Design review of a nanobody against ribosome-binding factor A

The binder covers a mixed surface on ribosome-binding factor A from Thiotrichaceae: one face of a helix, a largely nonpolar patch on the neighboring strands, and loops that carry charged side chains. The structures here are modeled, not measured, so every effect on binding is a prediction.

The target sequence is: MPKEFSRTQRVKELIQRELAYLIQRELGDSHLGLITISAVEMSSDLKEARVYITVLESRTPIEQTVQALNDAAGLLRHHLSQRLTLRMTPRLQFVYDSSLEAGNRLLALIDSIKSDNHNS

The starting nanobody (VHH) is: DVQLQESGGGLVQAGGSLRLSCAASGSIDDLLSMGWWRQAPGKEREFVARISINRRLFLADSVKGRFTISIDSAENTLALQMNRLKPEDTAVYYCFAFKYNLYWGQGTQVTVSS

In silico complex, binder last:
């Protein structure tokens, strides 16, 4: 029974949810746009988390948004540790997920097909 | 899970006004952000307006001064007041909400005739 896999998945989901809130609280009023988390990947020793982000309504070069998140990574990690019951809180690295923009275009195409079904 | 239902779309003459509403399942106060996007035929979706967790308002330059976004906590709805409508505002308008994940409504058609 893969208990380790199930626990790791739960930790990823918890981190993703708590970071979504913390990012909005700390950066949600900035000119960086609406920052969303598409995925969290954990290192095998669970000491590092790579956080993939996307940005809606971006008017700022994505590199600036990623830099701002990484500049805030220590603060975000601190707040994360206060909200979680984990023994160790991973270090955070934020990375832009261009693959999610491709996935979002696919979802928009699917929605277009649903509209065409009504017209046909 | 957050379910969103738009209403208020329709056909209007240029220069006219429409008010869109978006009803949310669950309390709007639990959402981290809400807003509107639109998609015109043959174009990519574009941002229109949103309200942040701290109730700050963000509007696209193309609609500033003409559109107003607001939350009605008593009705548990998000509204988009659209004034001085132009043919280029013709689009399907989608409500969105962010609560850990993004949620989208089905959209409501707005058509502005010249």
């Amino acid at each position: 029974m893969p208990k380790e896999f199930s626990r790791t998945q739960r930790v990823k989901e918890l981190i993703q949810r708590e970071l979504a809130y913390l990012i909005q609280r700390e950066l949600g009023d900035s000119h960086l746009g609406l920052i969303t988390i598409s995925a969290v990947e954990m290192s095998s020793d669970l000491k590092e988390a790579r956080v993939y982000i996307t940005v809606l309504e971006s008017r700022t070069p994505i590199e600036q948004t990623v830099q701002a998140l990484n500049d805030a990574a220590g603060l975000l990690r601190h707040h994360l540790s206060q909200r979680l019951t984990l023994r160790m809180t991973p270090r955070l690295q934020f990375v832009y997920d261009s693959s999610l923009e491709a996935g979002n275009r696919l979802l928009a195409l699917i929605d277009s097909i649903k509209s065409d079904n009504h017209n046909s | 899970d957050v379910q969103l239902q738009e209403s208020g779309g329709g056909l209007v003459q240029a220069g006219g006004s429409l008010r869109l509403s978006c009803a949310a399942s669950g309390s709007i106060d639990d959402l981290l952000s809400m807003g509107w996007w639109r998609q015109a035929p043959g174009k990519e979706r574009e941002f229109v307006a949103r309200i942040s967790i701290n109730r700050r308002l963000f509007l696209a330059d193309s609609v500033k001064g003409r559109f107003t976004i607001s939350i009605d906590s008593a009705e548990n709805t998000l509204a988009l007041q659209m004034n001085r409508l132009k043919p280029e505002d013709t689009a399907v308008y989608y409500c969105f909400a962010f609560k850990y994940n993004l949620y989208w409504g089905q959209g409501t058609q707005v058509t502005v005739s010249s």

Residues are numbered sequentially along each chain, not by an antibody scheme. On the target, the helix presents R17, A20, Y21, Q24 and R25, the strands L34, T36 and L56, and the loops G28, D29, E57 and R59. Each trial mutates the running best, initially the starting design, and is compared with it.

Trial 1 combines F58Y in CDR2 with L102T in CDR3. Binder F58 rests against target D29, and L102 against target T36 and L56. Against the target, this variant is predicted to perform worse than the running best, and it is dropped. The tyrosine adds hydrogen bonds to the side chain and backbone of D29, but the threonine hardly reaches the strands. Lost nonpolar packing may outweigh the new bonds, though the two effects cannot be separated.

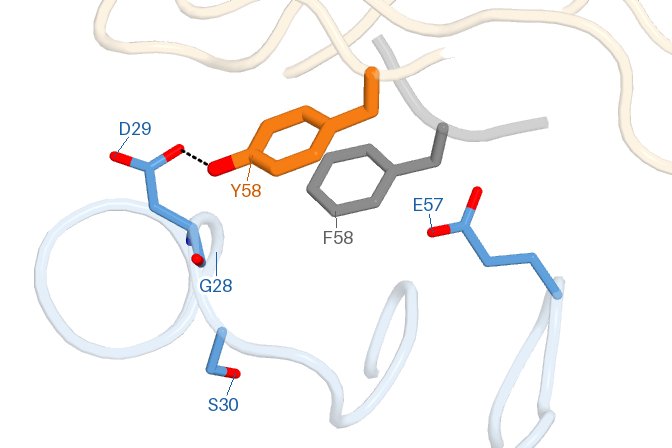
Binder mutation F58Y, with the old side chain in gray, the new one in orange, and target G28, D29, S30 and E57 in blue. Only one of the repeated predictions is pictured each time, with dashes for its possible hydrogen bonds; the discussion ignores those that don't recur across predictions.

Trial 2 makes S52H in CDR2, where the serine hydrogen bonds to target D29. All told, the S52H variant is expected to bind far more weakly, so serine stays. The binder can no longer be placed reliably on the target, leaving no new contacts to read. Perhaps an imidazole ring needs more room than this site offers.

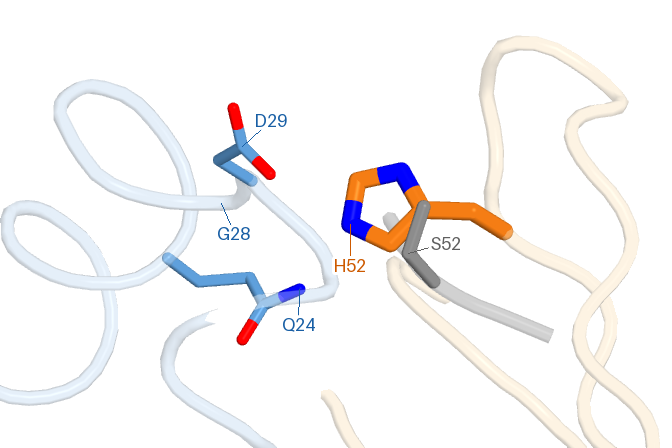
Binder mutation S52H beside target Q24, G28 and D29.

Trial 3 makes L59V in CDR2, at a binder residue whose backbone hydrogen bonds to target R59. Should L59V be made, predicted recognition of the target will continue essentially unaltered, and the leucine is retained. The valine has no consistent contact with the target, which suggests that neither the backbone bond nor the leucine side chain contributes much.

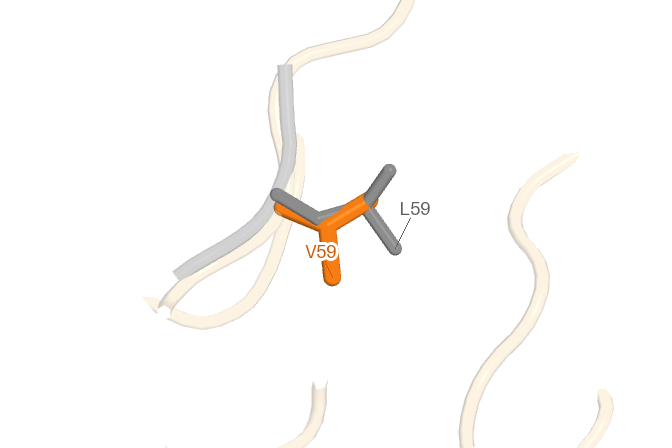
Binder mutation L59V, with no target residue near enough to be drawn.

Trial 4 makes F98L in CDR3. The phenylalanine lies between helix and strand, touching target A20, Q24, L34 and T36. Were the binder to take on F98L, the computed result would be an improvement in binding, and this variant becomes the running best. Leucine gives up A20 but keeps Q24, L34 and T36. A smaller, more adaptable nonpolar side chain probably fits this junction better than a rigid ring, even though it touches less of the target.

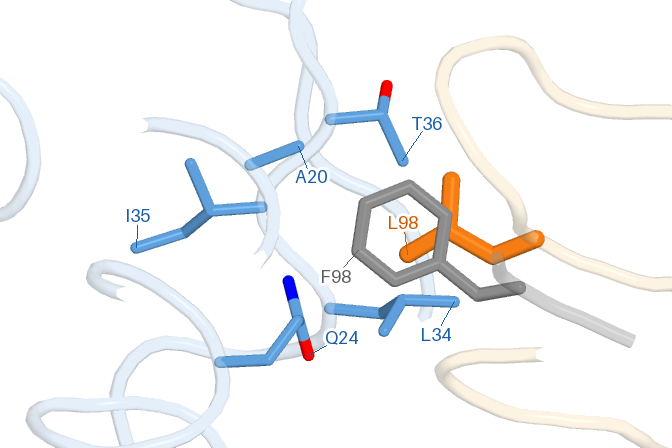
Binder mutation F98L among target A20, Q24, L34 and T36.

Trial 5 makes S52I, replacing the binder serine that bonds to target D29. In the modeled complex, the S52I variant fares far worse than the running best and is discarded. No dependable binding arrangement emerges. Isoleucine has no hydroxyl to offer the carboxylate, and its branched, nonpolar bulk may also crowd the target loop.

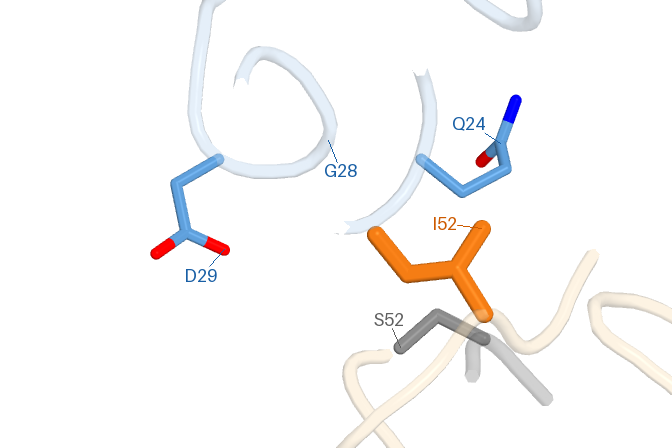
Binder mutation S52I beside target Q24, G28 and D29.

Trial 6 makes F96M in CDR3, where the ring leans on target L34. Overall, the F96M variant is predicted to bind more strongly, so the running best now carries F96M and F98L. Methionine touches the same leucine, and the contacts alone do not explain the gain. Its flexible chain may simply settle against L34 with less strain.

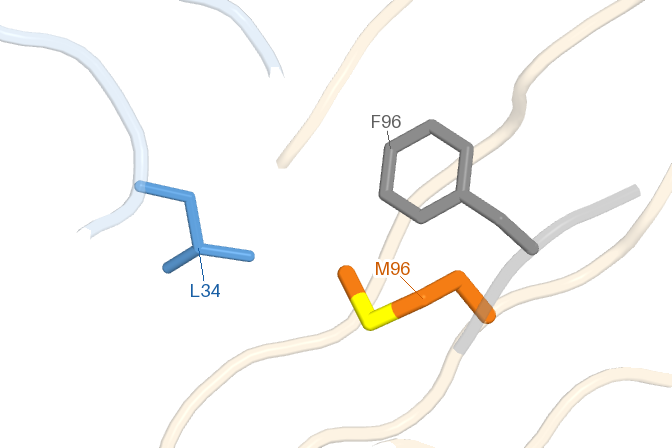
Binder mutation F96M next to target L34.

Trial 7 makes N54D in CDR2. The asparagine both touches target D29 and hydrogen bonds to it. Should N54D be made, recognition of the target is expected to deteriorate, so asparagine stays. The aspartate puts a negative charge beside D29, and the bond from binder S52 to D29 disappears as well. Since the two side chains are nearly the same shape, the likely cause is the exchange of a hydrogen bond donor for a repelling charge.

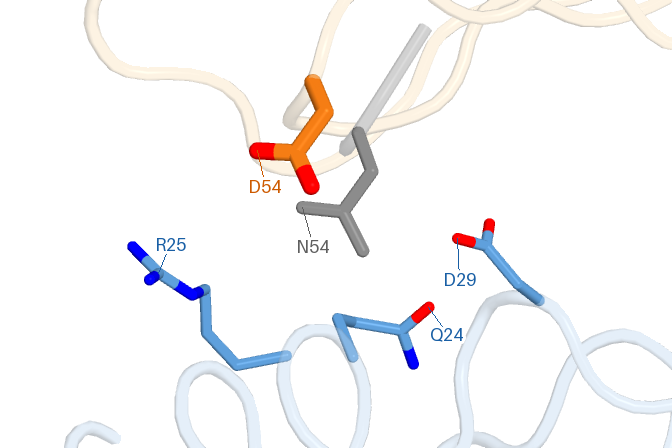
Binder mutation N54D with target Q24, R25 and D29.

Trial 8 pairs F58V with L102K, replacing the binder ring that covers target D29 and the leucine that meets target T36 and L56. With both mutations, the predicted result would be weaker binding, and neither is kept. The valine leaves D29 and only grazes target E57 and R59. The lysine keeps L56 and hydrogen bonds to target T54. Nearby, binder W37 gains a bond to the backbone of target L56, and binder M96 moves from target L34 to L56. As in trial 1, new hydrogen bonds seem not to repay the lost packing, although neither mutation can be blamed alone.

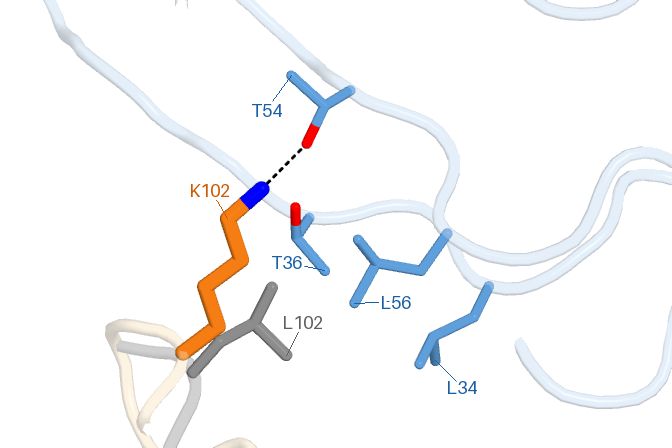
Binder mutation L102K with target L34, T36, T54 and L56.

Trial 9 makes S52R, exchanging the hydroxyl that bonds to target D29 for a long, positively charged side chain. Against the target, the S52R variant is computed to perform far worse than the running best, which stands. The arginine forms no salt bridge with D29, reaching instead to target G28 and the backbone of Q24. Binder I53 loses its contact with Q24, and binder N54 its bond to D29. The charge is complementary, but the length apparently disturbs the neighboring CDR2 residues.

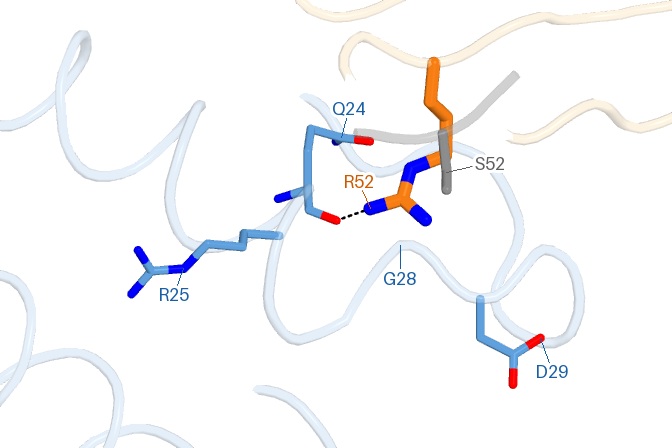
Binder mutation S52R with target Q24, R25, G28 and D29.

Trial 10 makes S52P at the same hydrogen bonding partner of target D29. All told, the S52P variant binds far more weakly in the prediction and is set aside. Proline finds no lasting contact, and again binder I53 loses target Q24 while N54 loses its bond to D29. Compactness alone thus seems insufficient: proline cannot donate a hydrogen bond, and its ring may distort the loop.

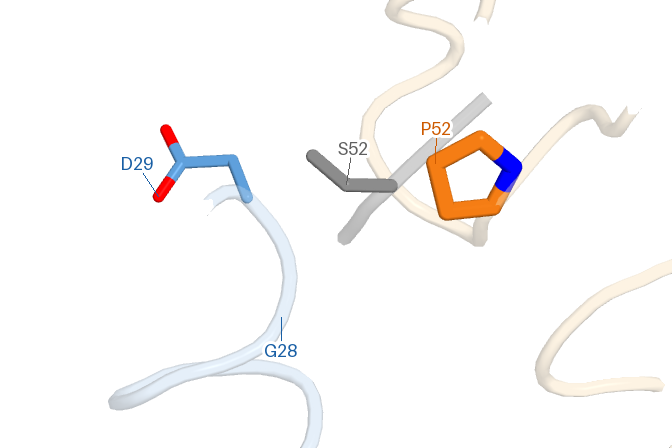
Binder mutation S52P near target G28 and D29.

Trial 11 makes S52N, putting an amide in place of the hydroxyl that bonds to target D29. Should S52N be made, modeled recognition will stay about the same, and the running best keeps its serine. Asparagine preserves the bond to D29 and adds one to the backbone of target G28, with no evident benefit. Set beside histidine, isoleucine, arginine and proline, it suggests that this position needs a side chain that is both compact and able to donate a hydrogen bond to D29.

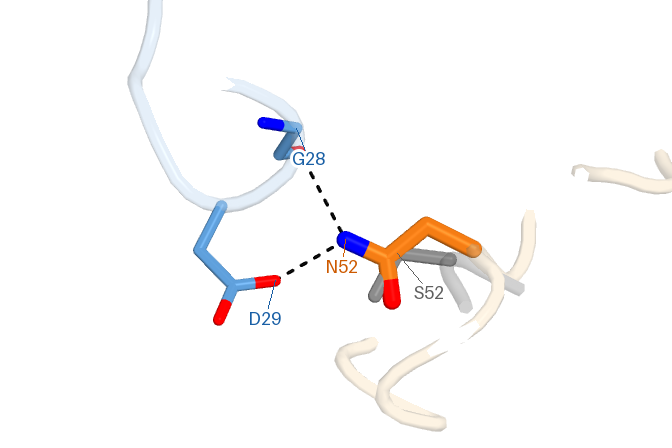
Binder mutation S52N near target G28 and D29.

Trial 12 combines I53E in CDR2 with L98N in CDR3. Binder I53 sits against target Y21 and Q24, and L98 against target Q24, L34 and T36. Were the binder to take on this pair, the expected result would be a large loss of binding, so both are dropped. The complex is too uncertain to assign contacts. Making two nonpolar packing residues polar plausibly raises the cost of removing water from the interface, but the share of each is unknown.

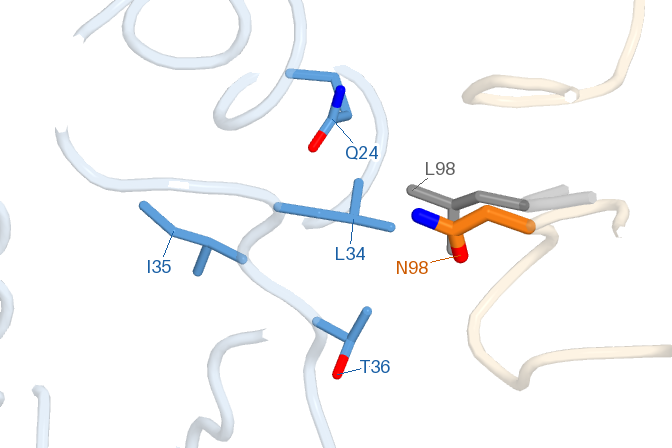
Binder mutation L98N among target Q24, L34, I35 and T36.

Trial 13 makes I53L and R56K, both in CDR2. The isoleucine contacts target Y21 and Q24, while the arginine lies against target D29. This variant is predicted to outperform the running best and takes its place, adding both mutations to F96M and F98L. Leucine keeps Y21 and Q24 and extends to target R25. Lysine stays against D29 and gains a hydrogen bond to its backbone. Each preserves the character of its position while changing the geometry, and either or both could account for the gain.

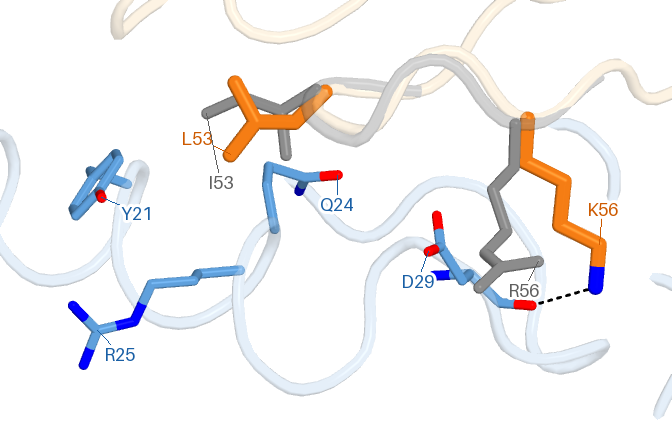
Binder mutations I53L and R56K with target Y21, Q24, R25 and D29.

Trial 14 makes L53W and K56R. Binder L53 spans target Y21, Q24 and R25, and K56 touches target D29 and bonds to its backbone. Taken together, these mutations are computed to weaken binding greatly, and neither is kept. Tryptophan holds Q24 and R25 but loses Y21. The arginine forms a salt bridge with D29, yet binder S52 and N54 both lose their bonds to that residue. Because arginine coexists with those bonds in the starting design, the bulky indole is the likelier source of the disruption, though it is not tested alone.

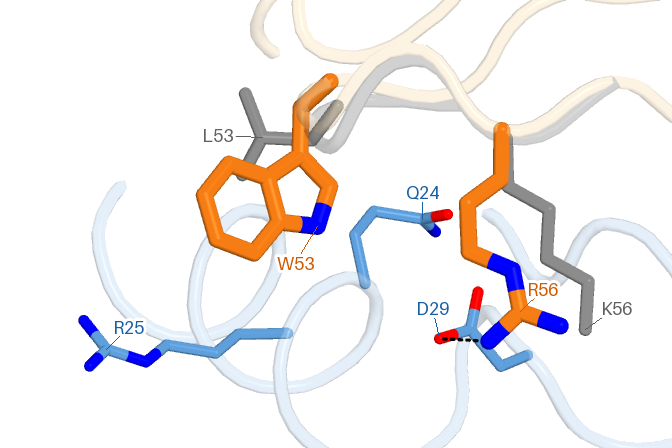
Binder mutations L53W and K56R with target Q24, R25 and D29, the old binder laid onto the new pose.

Trial 15 combines S33M in CDR1 with S52R. Binder S33 only brushes target L34, and S52 bonds to target D29. Should both be made, recognition of the target is predicted to deteriorate sharply, so both serines remain. The binder finds no well-defined position on the target. S52R alone causes a large predicted loss in trial 9 and could explain this one, so little can be concluded about S33M.

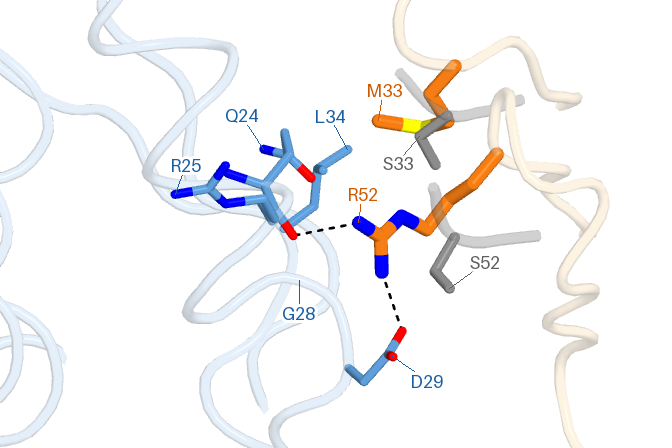
Binder mutations S52R and S33M with target Q24, R25, G28, D29 and L34.

Trial 16 makes R50W in CDR2. The arginine lies along target L34 and forms a salt bridge with target E57. Were the binder to take on R50W, modeled binding would weaken, and arginine is retained. Tryptophan covers target G33 and L34 but cannot pair with the charge on E57. The added nonpolar surface appears to be worth less than the salt bridge.

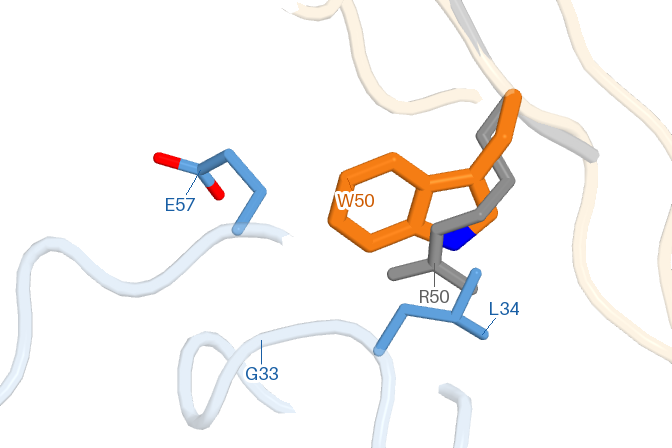
Binder mutation R50W with target G33, L34 and E57, the old binder laid onto the new pose.

Trial 17 makes L98V, at a binder leucine that now touches target Q24 and T36. Against the target, the L98V variant is expected to perform worse than the running best, so leucine stays. Valine touches target L34 and T36 but not Q24. Elsewhere, binder W37 picks up target E57, binder R50 bonds to the backbone of target G28, and binder N54 loses its packing against D29. Valine is probably too short to span strand and helix, which together with trial 4 points to an intermediate size here.

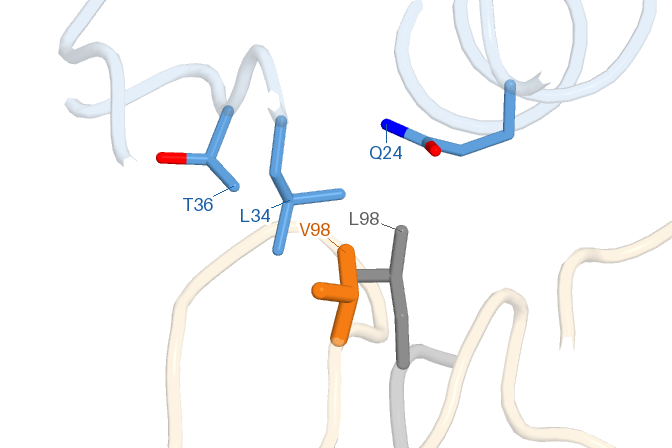
Binder mutation L98V among target Q24, L34 and T36.

Trial 18 pairs L32W in CDR1 with R50H. Binder L32 rests on target A20, Y21 and Q24, while R50 contacts target L34 and pairs with E57. All told, this variant is predicted to bind far more weakly and is not carried forward. Tryptophan keeps A20 and Y21 but loses Q24. Histidine lacks the salt bridge and scarcely reaches L34, and binder L98 comes away from target T36. Extra bulk at the helix and the missing charge pair may both contribute.

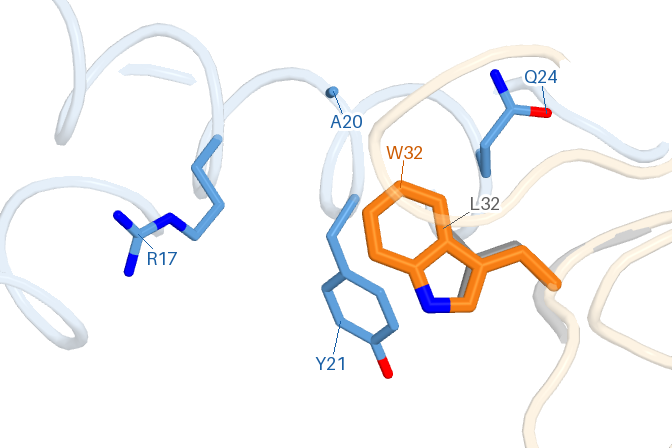
Binder mutation L32W with target R17, A20, Y21 and Q24, the old binder laid onto the new pose.

The best design overall is the one from trial 13, carrying I53L, R56K, F96M and F98L. It is predicted to bind far better than the starting nanobody, and its interface is modeled with confidence.

Its sequence is: DVQLQESGGGLVQAGGSLRLSCAASGSIDDLLSMGWWRQAPGKEREFVARISLNRKLFLADSVKGRFTISIDSAENTLALQMNRLKPEDTAVYYCMALKYNLYWGQGTQVTVSS

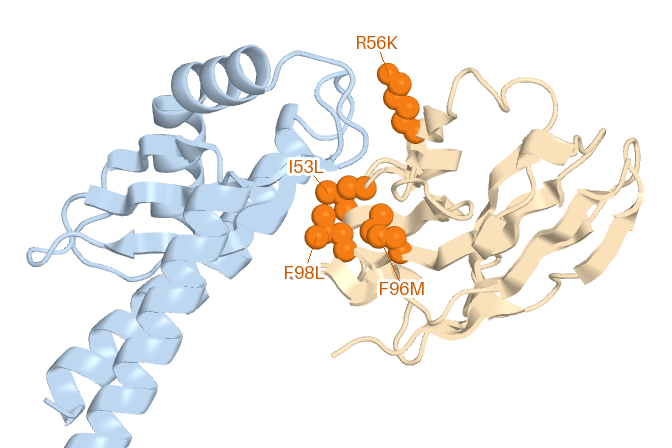
The whole final complex, with the target in pale blue, the binder in pale orange and the side chains that differ from the start as orange spheres.

The predictions favor a binder that surrounds target D29 with hydrogen bond donors. Binder position 52 is especially demanding, with serine and asparagine the only residues tolerated among those tried. Asparagine suits position 54, while binder K56 and F58 complete the contact with D29. Arginine at binder position 50 is favored, probably for its salt bridge to target E57, whereas binder position 59 accepts leucine or valine about equally.

Across the helix and strands, the predictions favor medium-sized, flexible nonpolar side chains on the binder: methionine at 96 against target L34, and leucine at 98 between target Q24 and T36. Leucines at binder positions 32, 53 and 102 fit the same pattern, though the evidence for them comes only from paired mutations. The models argue against a negative charge near D29, a large, nonpolar or proline residue at 52, and shortened or polar replacements for the packing leucines, and no variant with a new tryptophan is favored. An added hydrogen bond or salt bridge is not expected to help when it comes at the cost of the existing packing or the bonds around D29.